# Fitting an antibody to a charged helical surface

The site on this HTH hxlR-type domain-containing protein posed a problem of mixed chemistry. Its helices and neighbouring strands exposed leucines, a proline and tyrosines among acidic and basic side chains. An antibody Fv had to cover the nonpolar patches while accommodating the charges beside them.

Target sequence: MKSETENNCLTGDYGFENIERLVTMIGGKWKIQIIYHLSGNPNIRYGQLKRKIPEVSHKILSAQLKDLEKDKLILRIEHDEVVPRVEYLLTELGRSLLPVYEVFGNWCDENKHIFRRVEI

Starting Fv: VH: EVQLVQSGAEVKKPGASVKVSCKASGYTFYPSYMHWVRQAPGQGLEWIGGIEPAIDFTKYRRKFQGRVTMTADTSTSTVYMELSSLRSEDTAVYYCTRVDIEKGGLYFDYWGQGTLVTVSS VL: DVQVTQSPSSLSASVGDRVTITCRSSQSIKGRFTPDDLSWYLHKPGKAPQLLIYGASNRASGVPDRFSGSGSGTDFTLTISSLQPEDFATYYCLQYYYSLFTFGQGTKVEIK

The predicted pose of the binder on its target:
């Protein structure tokens, strides 16, 4: 059976289903970093993005980008050139999440005392 | 050359609907975001809403929610704005305009010529 | 809801004058994730609006260098260093924040 209405934003809905879908769409260690770097670097190539997140494996980065594309938060643009060039960019839908991340950041700044740096 | 060409002027009665078209040429339509802006007589510019055809996404200003529908036909590089339950205060010039998301900023770089919609009893 | 207020609402000036128009947003639009998405437009009756400045301070292609933009956060300025006859028009700022575009109310620049 199909789930309820597809990926509508939170307007008009109640309950936890849409919020849980949002958390799935943007959750995890890497998606916020990817979105952040795309917001500051339009038309970035895969290798450039990997260099900005050196700790992520190629396998994981590729899977994360695929998930973000599936959720319509980024576009993958393949240019027809002698040497194929693939670039990534935020959609306007994806860019509309940036203020949400600002709220997360502000909350974290206001509550720094609950976060401890883990030294390795 | 980027061009946005809109359909012609319309005269409508209160309560009717109007559908204005905007045909894009001179660029790759797929990654662009298309928007509609109006100006009523003696008033400033007012953003109505936008459509991102690549992902079939629309966003409308709250005051138009429920009365406006934006659609796109990517095969003809055309976007449409339909405004229903027209009132006399909907009399305005309606512009389509675009955002090129490949440039990373959100601003309206090219504009259609405008479509006058007159709502009179 | 973000409110965007331009100042002044109108002004009279002569060719060669320096003109300054301000745009004030009720919300800061700059942050670690949200750059200053504030743009300026020129609009003459019977013509489509024309982009002048994007990203607060970047001049659009083909726009004369007498036009400049500055500011960040909540306060932004458009400056015309030496007004020309073709510059008599209404000027609008446009803010993008949280999926919404909001125009200022406009500033009409008239010949003195």

All structures and binding changes came from computational prediction, and none was measured in the laboratory. Binder residues are marked VH or VL and numbered sequentially along each chain, while unmarked residues belong to the target. Each mutant was built from, and compared with, the best design so far, called the template.

## 1. VH P31->D and VL F33->Y

VH P31 rested against I77, and VL F33 lay among I32, Y36, L98, Y101 and target E102. The predicted effect was strongly negative, and no reliable binding geometry emerged. Either the carboxylate or the hydroxyl may have been costly in nonpolar surroundings, but their effects could not be separated.

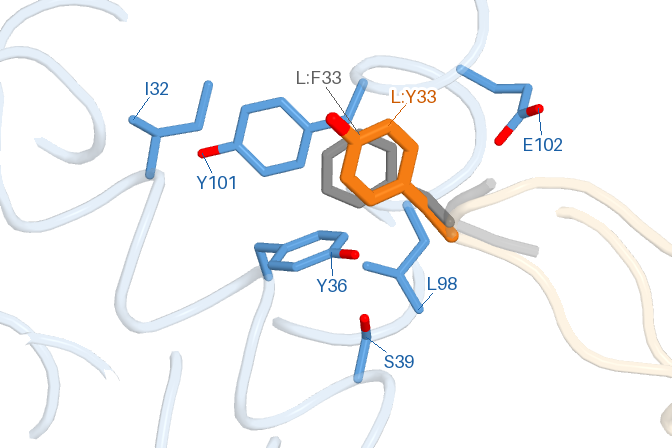
VL F33->Y near target Y36, L98 and Y101, with the old side chain gray, the new one orange and target residues blue. Dashes in these pictures mark polar contacts in a single prediction; the text goes by what most predictions agree on, which may be fewer bonds.

## 2. VH E52->N and VL F101->V

VH E52 touched T91 and hydrogen-bonded to the backbone of E92 and L93, close to E92's own negative charge. VL F101 only grazed E92. This pair also had a strongly negative predicted effect, leaving the Fv without a dependable placement. Asparagine may have been too short to reach the backbone, or valine too small to support its loop.

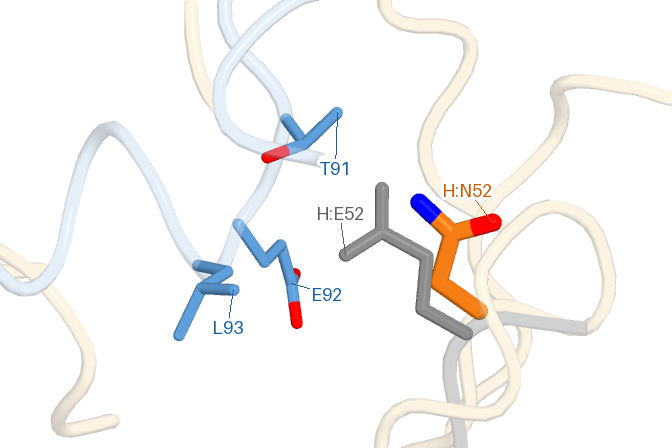
VH E52->N beside target T91, E92 and L93.

## 3. VH K103->Y and VL R32->A

VH K103 brushed P42, whereas VL R32 formed salt bridges with target E102 and D109. The predicted effect was neutral, and the template was retained. The tyrosine found no steady partner, and the alanine kept only a backbone hydrogen bond to target E102. The salt bridges apparently contributed little, perhaps because water competed for these charges.

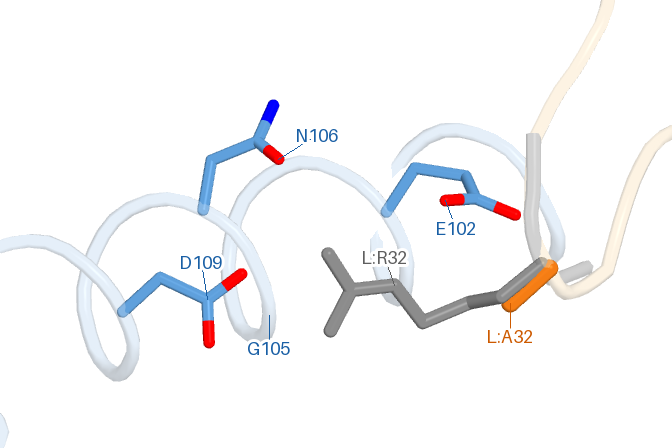
VL R32->A with target E102, G105, N106 and D109.

## 4. VH E52->Q

The glutamate that bonded to the backbone of E92 and L93 was exchanged for its amide counterpart. The predicted effect was positive, and this mutant became the template. VH Q52 still touched T91 and bonded to the E92 backbone, while VH Y30 gained contact with L75. Glutamine probably relieved repulsion from E92 while preserving a reach that asparagine lacked.

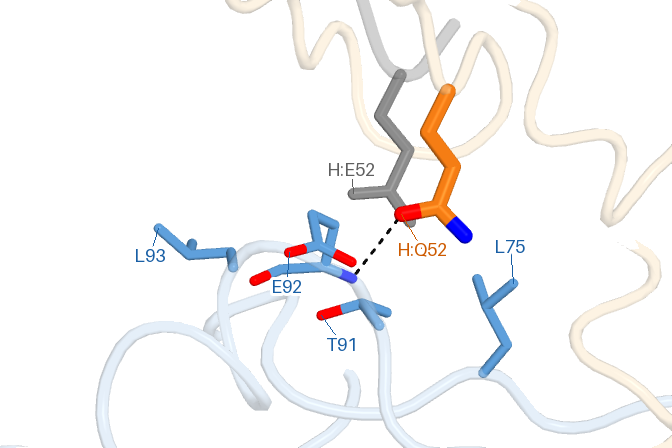
VH E52->Q among target L75, T91, E92 and L93.

## 5. VH I55->H and VH E102->D

VH I55 lay against K72 and T91. VH E102 touched L89, sat near the acidic E87 and bonded through its backbone to N43. Together the mutations had a negative predicted effect. Histidine traded T91 for L75, aspartate lost L89, and VH Q52 lost its hold on T91 and E92. The ring may have displaced its loop, while the shorter acid kept the charge with less packing.

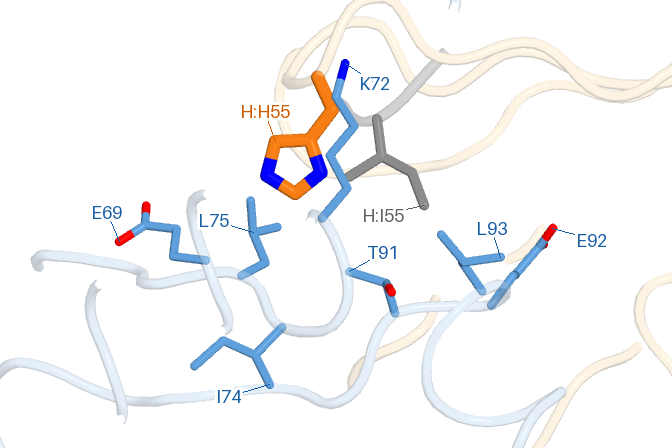
VH I55->H near target K72, L75 and T91.

## 6. VH I55->W

Tryptophan replaced the isoleucine that contacted K72 and T91. The predicted effect was large and negative. No trustworthy complex was obtained, so the cause remained uncertain, but the indole was plausibly too bulky for this space.

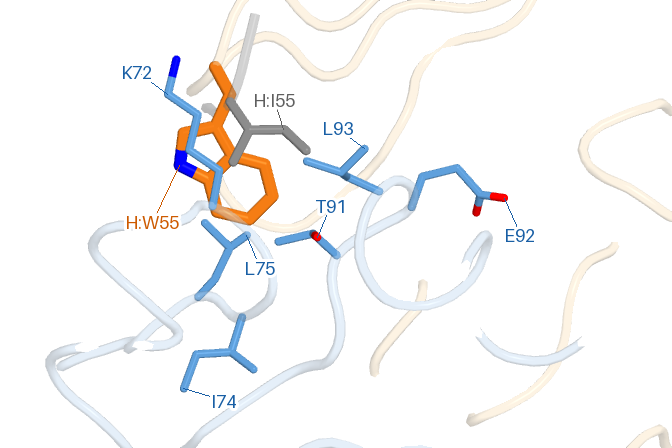
VH I55->W laid onto the template's pose, with target K72, L75, T91 and L93.

## 7. VH I55->Q and VL S99->L

This mutant altered both the isoleucine beside K72 and T91 and a serine that hydrogen-bonded to E92. Its predicted effect was negative. VH Q55 bonded to K72 and the I74 backbone but left T91, and VL L99 touched E92, L93 and S96 without hydrogen bonding. The new contacts seemingly did not repay the lost packing on T91 or the loss of serine's hydroxyl beside E92.

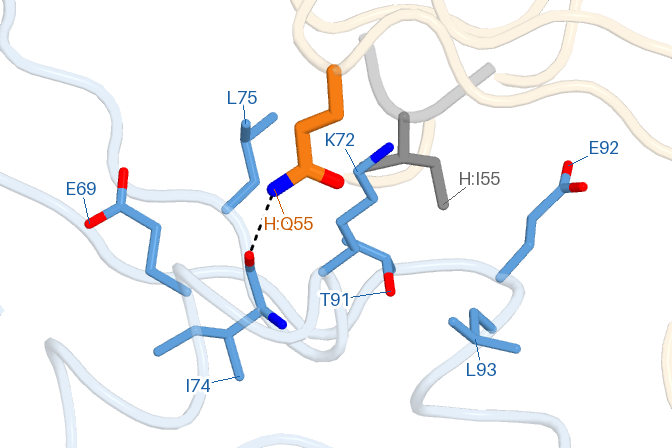
VH I55->Q with target K72, I74, L75 and T91.

## 8. VH E102->T and VL Y98->N

VH E102 contacted N43 and L89 with its charge near E87, and VL Y98 covered L98 and P99. A positive predicted effect made this pair the new template. Threonine kept the L89 contact, and asparagine stayed against P99. Removing an acid near E87 was a plausible benefit, although neither mutation was tested alone.

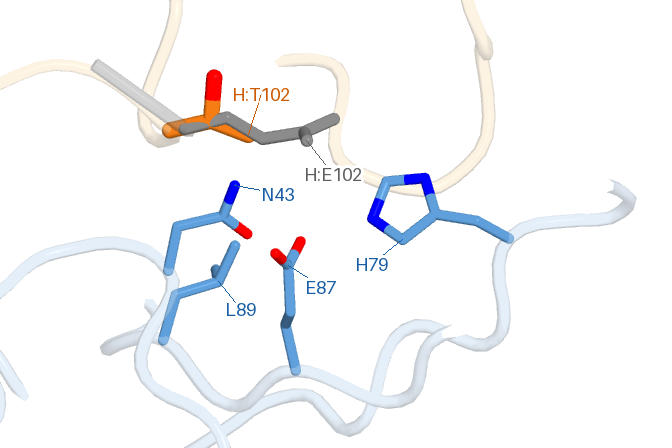
VH E102->T among target N43, H79, E87 and L89.

## 9. VL F33->D

The phenyl ring of VL F33 nestled against Y36, L98, Y101 and target E102. For aspartate in its place, the predicted effect was negative. Only the Y36 contact survived, and neighbouring VL R32 lost hydrogen bonds to target E102 and N106. A small anion was probably a poor match for a largely nonpolar patch bordered by an acid.

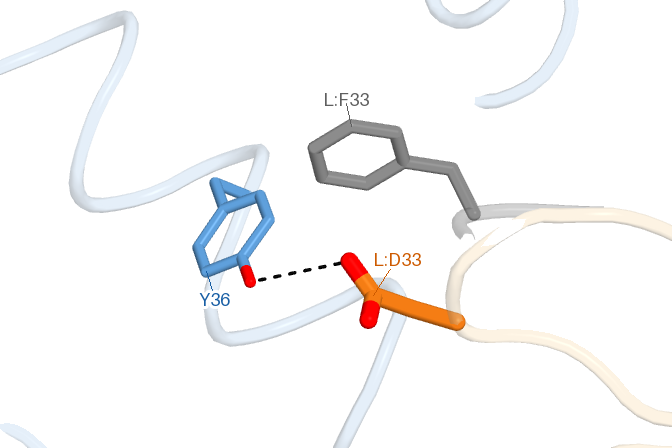
VL F33->D beside target Y36, with the template laid onto the mutant's pose.

## 10. VH Q52->K and VL F33->W

VH Q52 held T91 and the E92 backbone, while VL F33 occupied the patch around L98 and Y101. The predicted effect was strongly negative, with no credible docked arrangement. Lysine could not accept a hydrogen bond as glutamine could, and tryptophan may have overfilled the patch. Either might have been responsible.

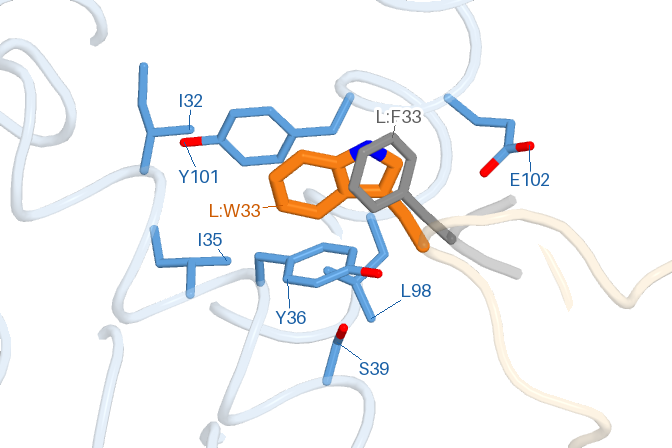
VL F33->W among target I32, Y36, L98 and Y101.

## 11. VH D56->Y and VH T102->D

VH D56 formed a salt bridge with K72, and VH T102 leaned on L89. Changing both gave a negative predicted effect. Tyrosine scarcely reached K72, and aspartate made a backbone hydrogen bond to N43 but left L89. Returning an acid to the neighbourhood of E87 may have added to these losses.

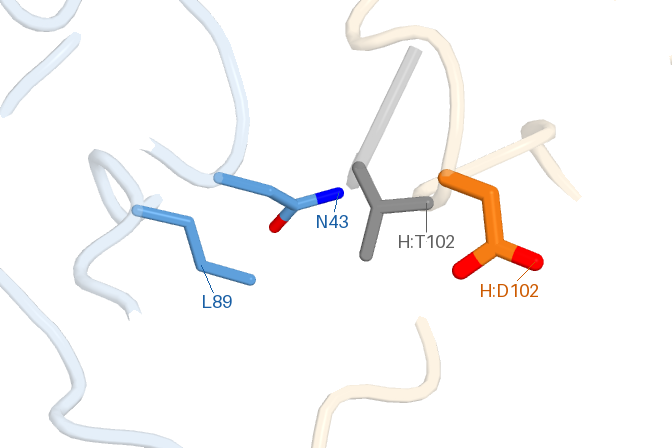
VH T102->D with target N43 and L89.

## 12. VH D56->E

The acid paired with K72 was lengthened by a methylene group. The predicted effect was neutral, so aspartate stayed. Glutamate made only glancing contact with K72, suggesting that this salt bridge mattered little.

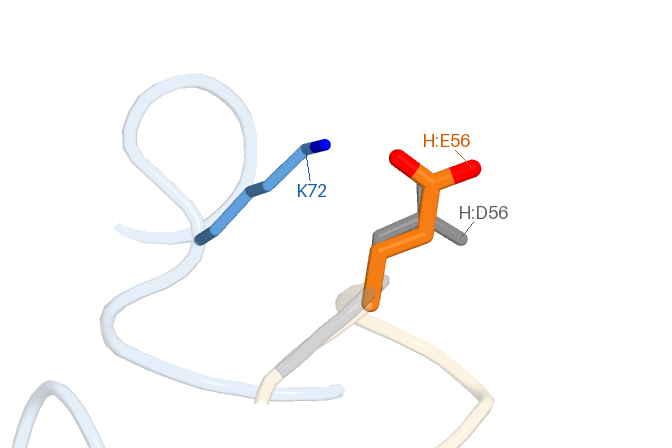
VH D56->E beside target K72.

## 13. VH L106->T

VH L106 lay against R95. With threonine there, the predicted effect was again neutral, and the template was unchanged. Threonine still touched R95 and added a hydrogen bond to it, as did VL Y96. These polar gains may have just balanced the smaller nonpolar surface.

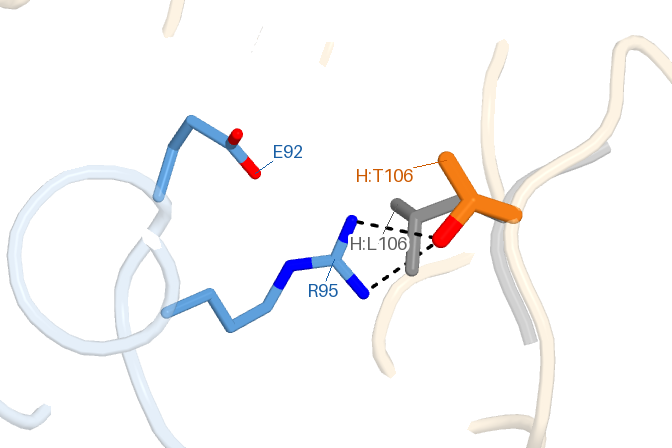
VH L106->T near target E92 and R95.

## 14. VH I101->L and VH L106->T

In the template, VH I101 touched L89 and VH L106 touched R95. The predicted effect was positive, and both mutations were kept. VH L101 now rested on R95, which hydrogen-bonded to VH T106 and VL Y96, although the K72 salt bridge was lost. Because threonine alone had been neutral, the gain appeared to require VH L101, which may have taken over the packing on R95. Whether it would have sufficed alone was not tested.

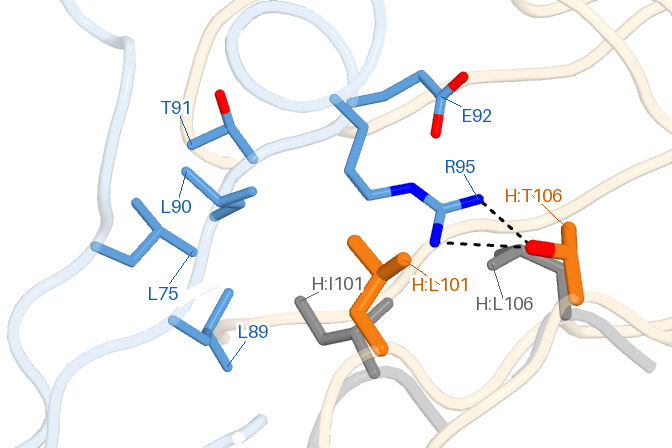
VH I101->L and VH L106->T with target L89, E92 and R95.

## What the site favored

Mutant 14 was the best design overall, with predicted binding far better than that of the starting Fv. It carried VH E52->Q, VH I101->L, VH E102->T, VH L106->T and VL Y98->N.

Final Fv: VH: EVQLVQSGAEVKKPGASVKVSCKASGYTFYPSYMHWVRQAPGQGLEWIGGIQPAIDFTKYRRKFQGRVTMTADTSTSTVYMELSSLRSEDTAVYYCTRVDLTKGGTYFDYWGQGTLVTVSS VL: DVQVTQSPSSLSASVGDRVTITCRSSQSIKGRFTPDDLSWYLHKPGKAPQLLIYGASNRASGVPDRFSGSGSGTDFTLTISSLQPEDFATYYCLQYYNSLFTFGQGTKVEIK

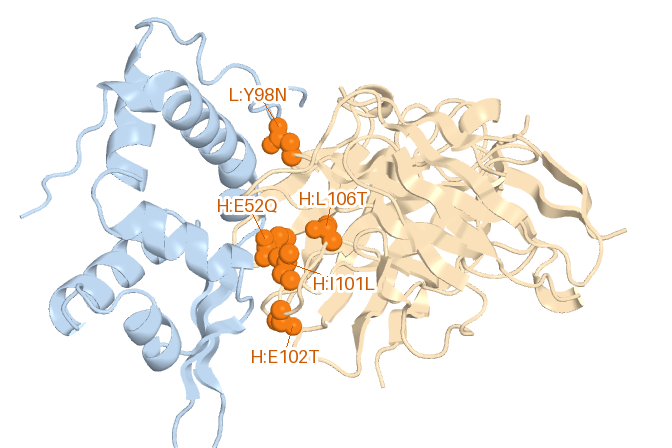
The final complex, with the target pale blue, the binder pale orange and side chains that differ from the start as orange spheres.

The predictions favored nonpolar side chains of matched size: phenylalanine at VL 33 against Y36, L98 and Y101, and isoleucine at VH 55 against K72 and T91. Around E92 they favored neutral hydrogen-bonding groups, notably glutamine at VH 52, with VL Y96 and VL S99 nearby. R95 was best served by leucine at VH 101 together with threonine at VH 106. Threonine at VH 102 and asparagine at VL 98 were supported only as a pair.

The salt bridges from VL R32 and VH D56 appeared dispensable. The predictions argued against acids facing E92 or, less certainly, E87, against an acid at VL 33, and against tryptophan at VH 55. Paired mutants also cast doubt on larger rings at VL 33, polar residues at VH 55, and asparagine or lysine at VH 52.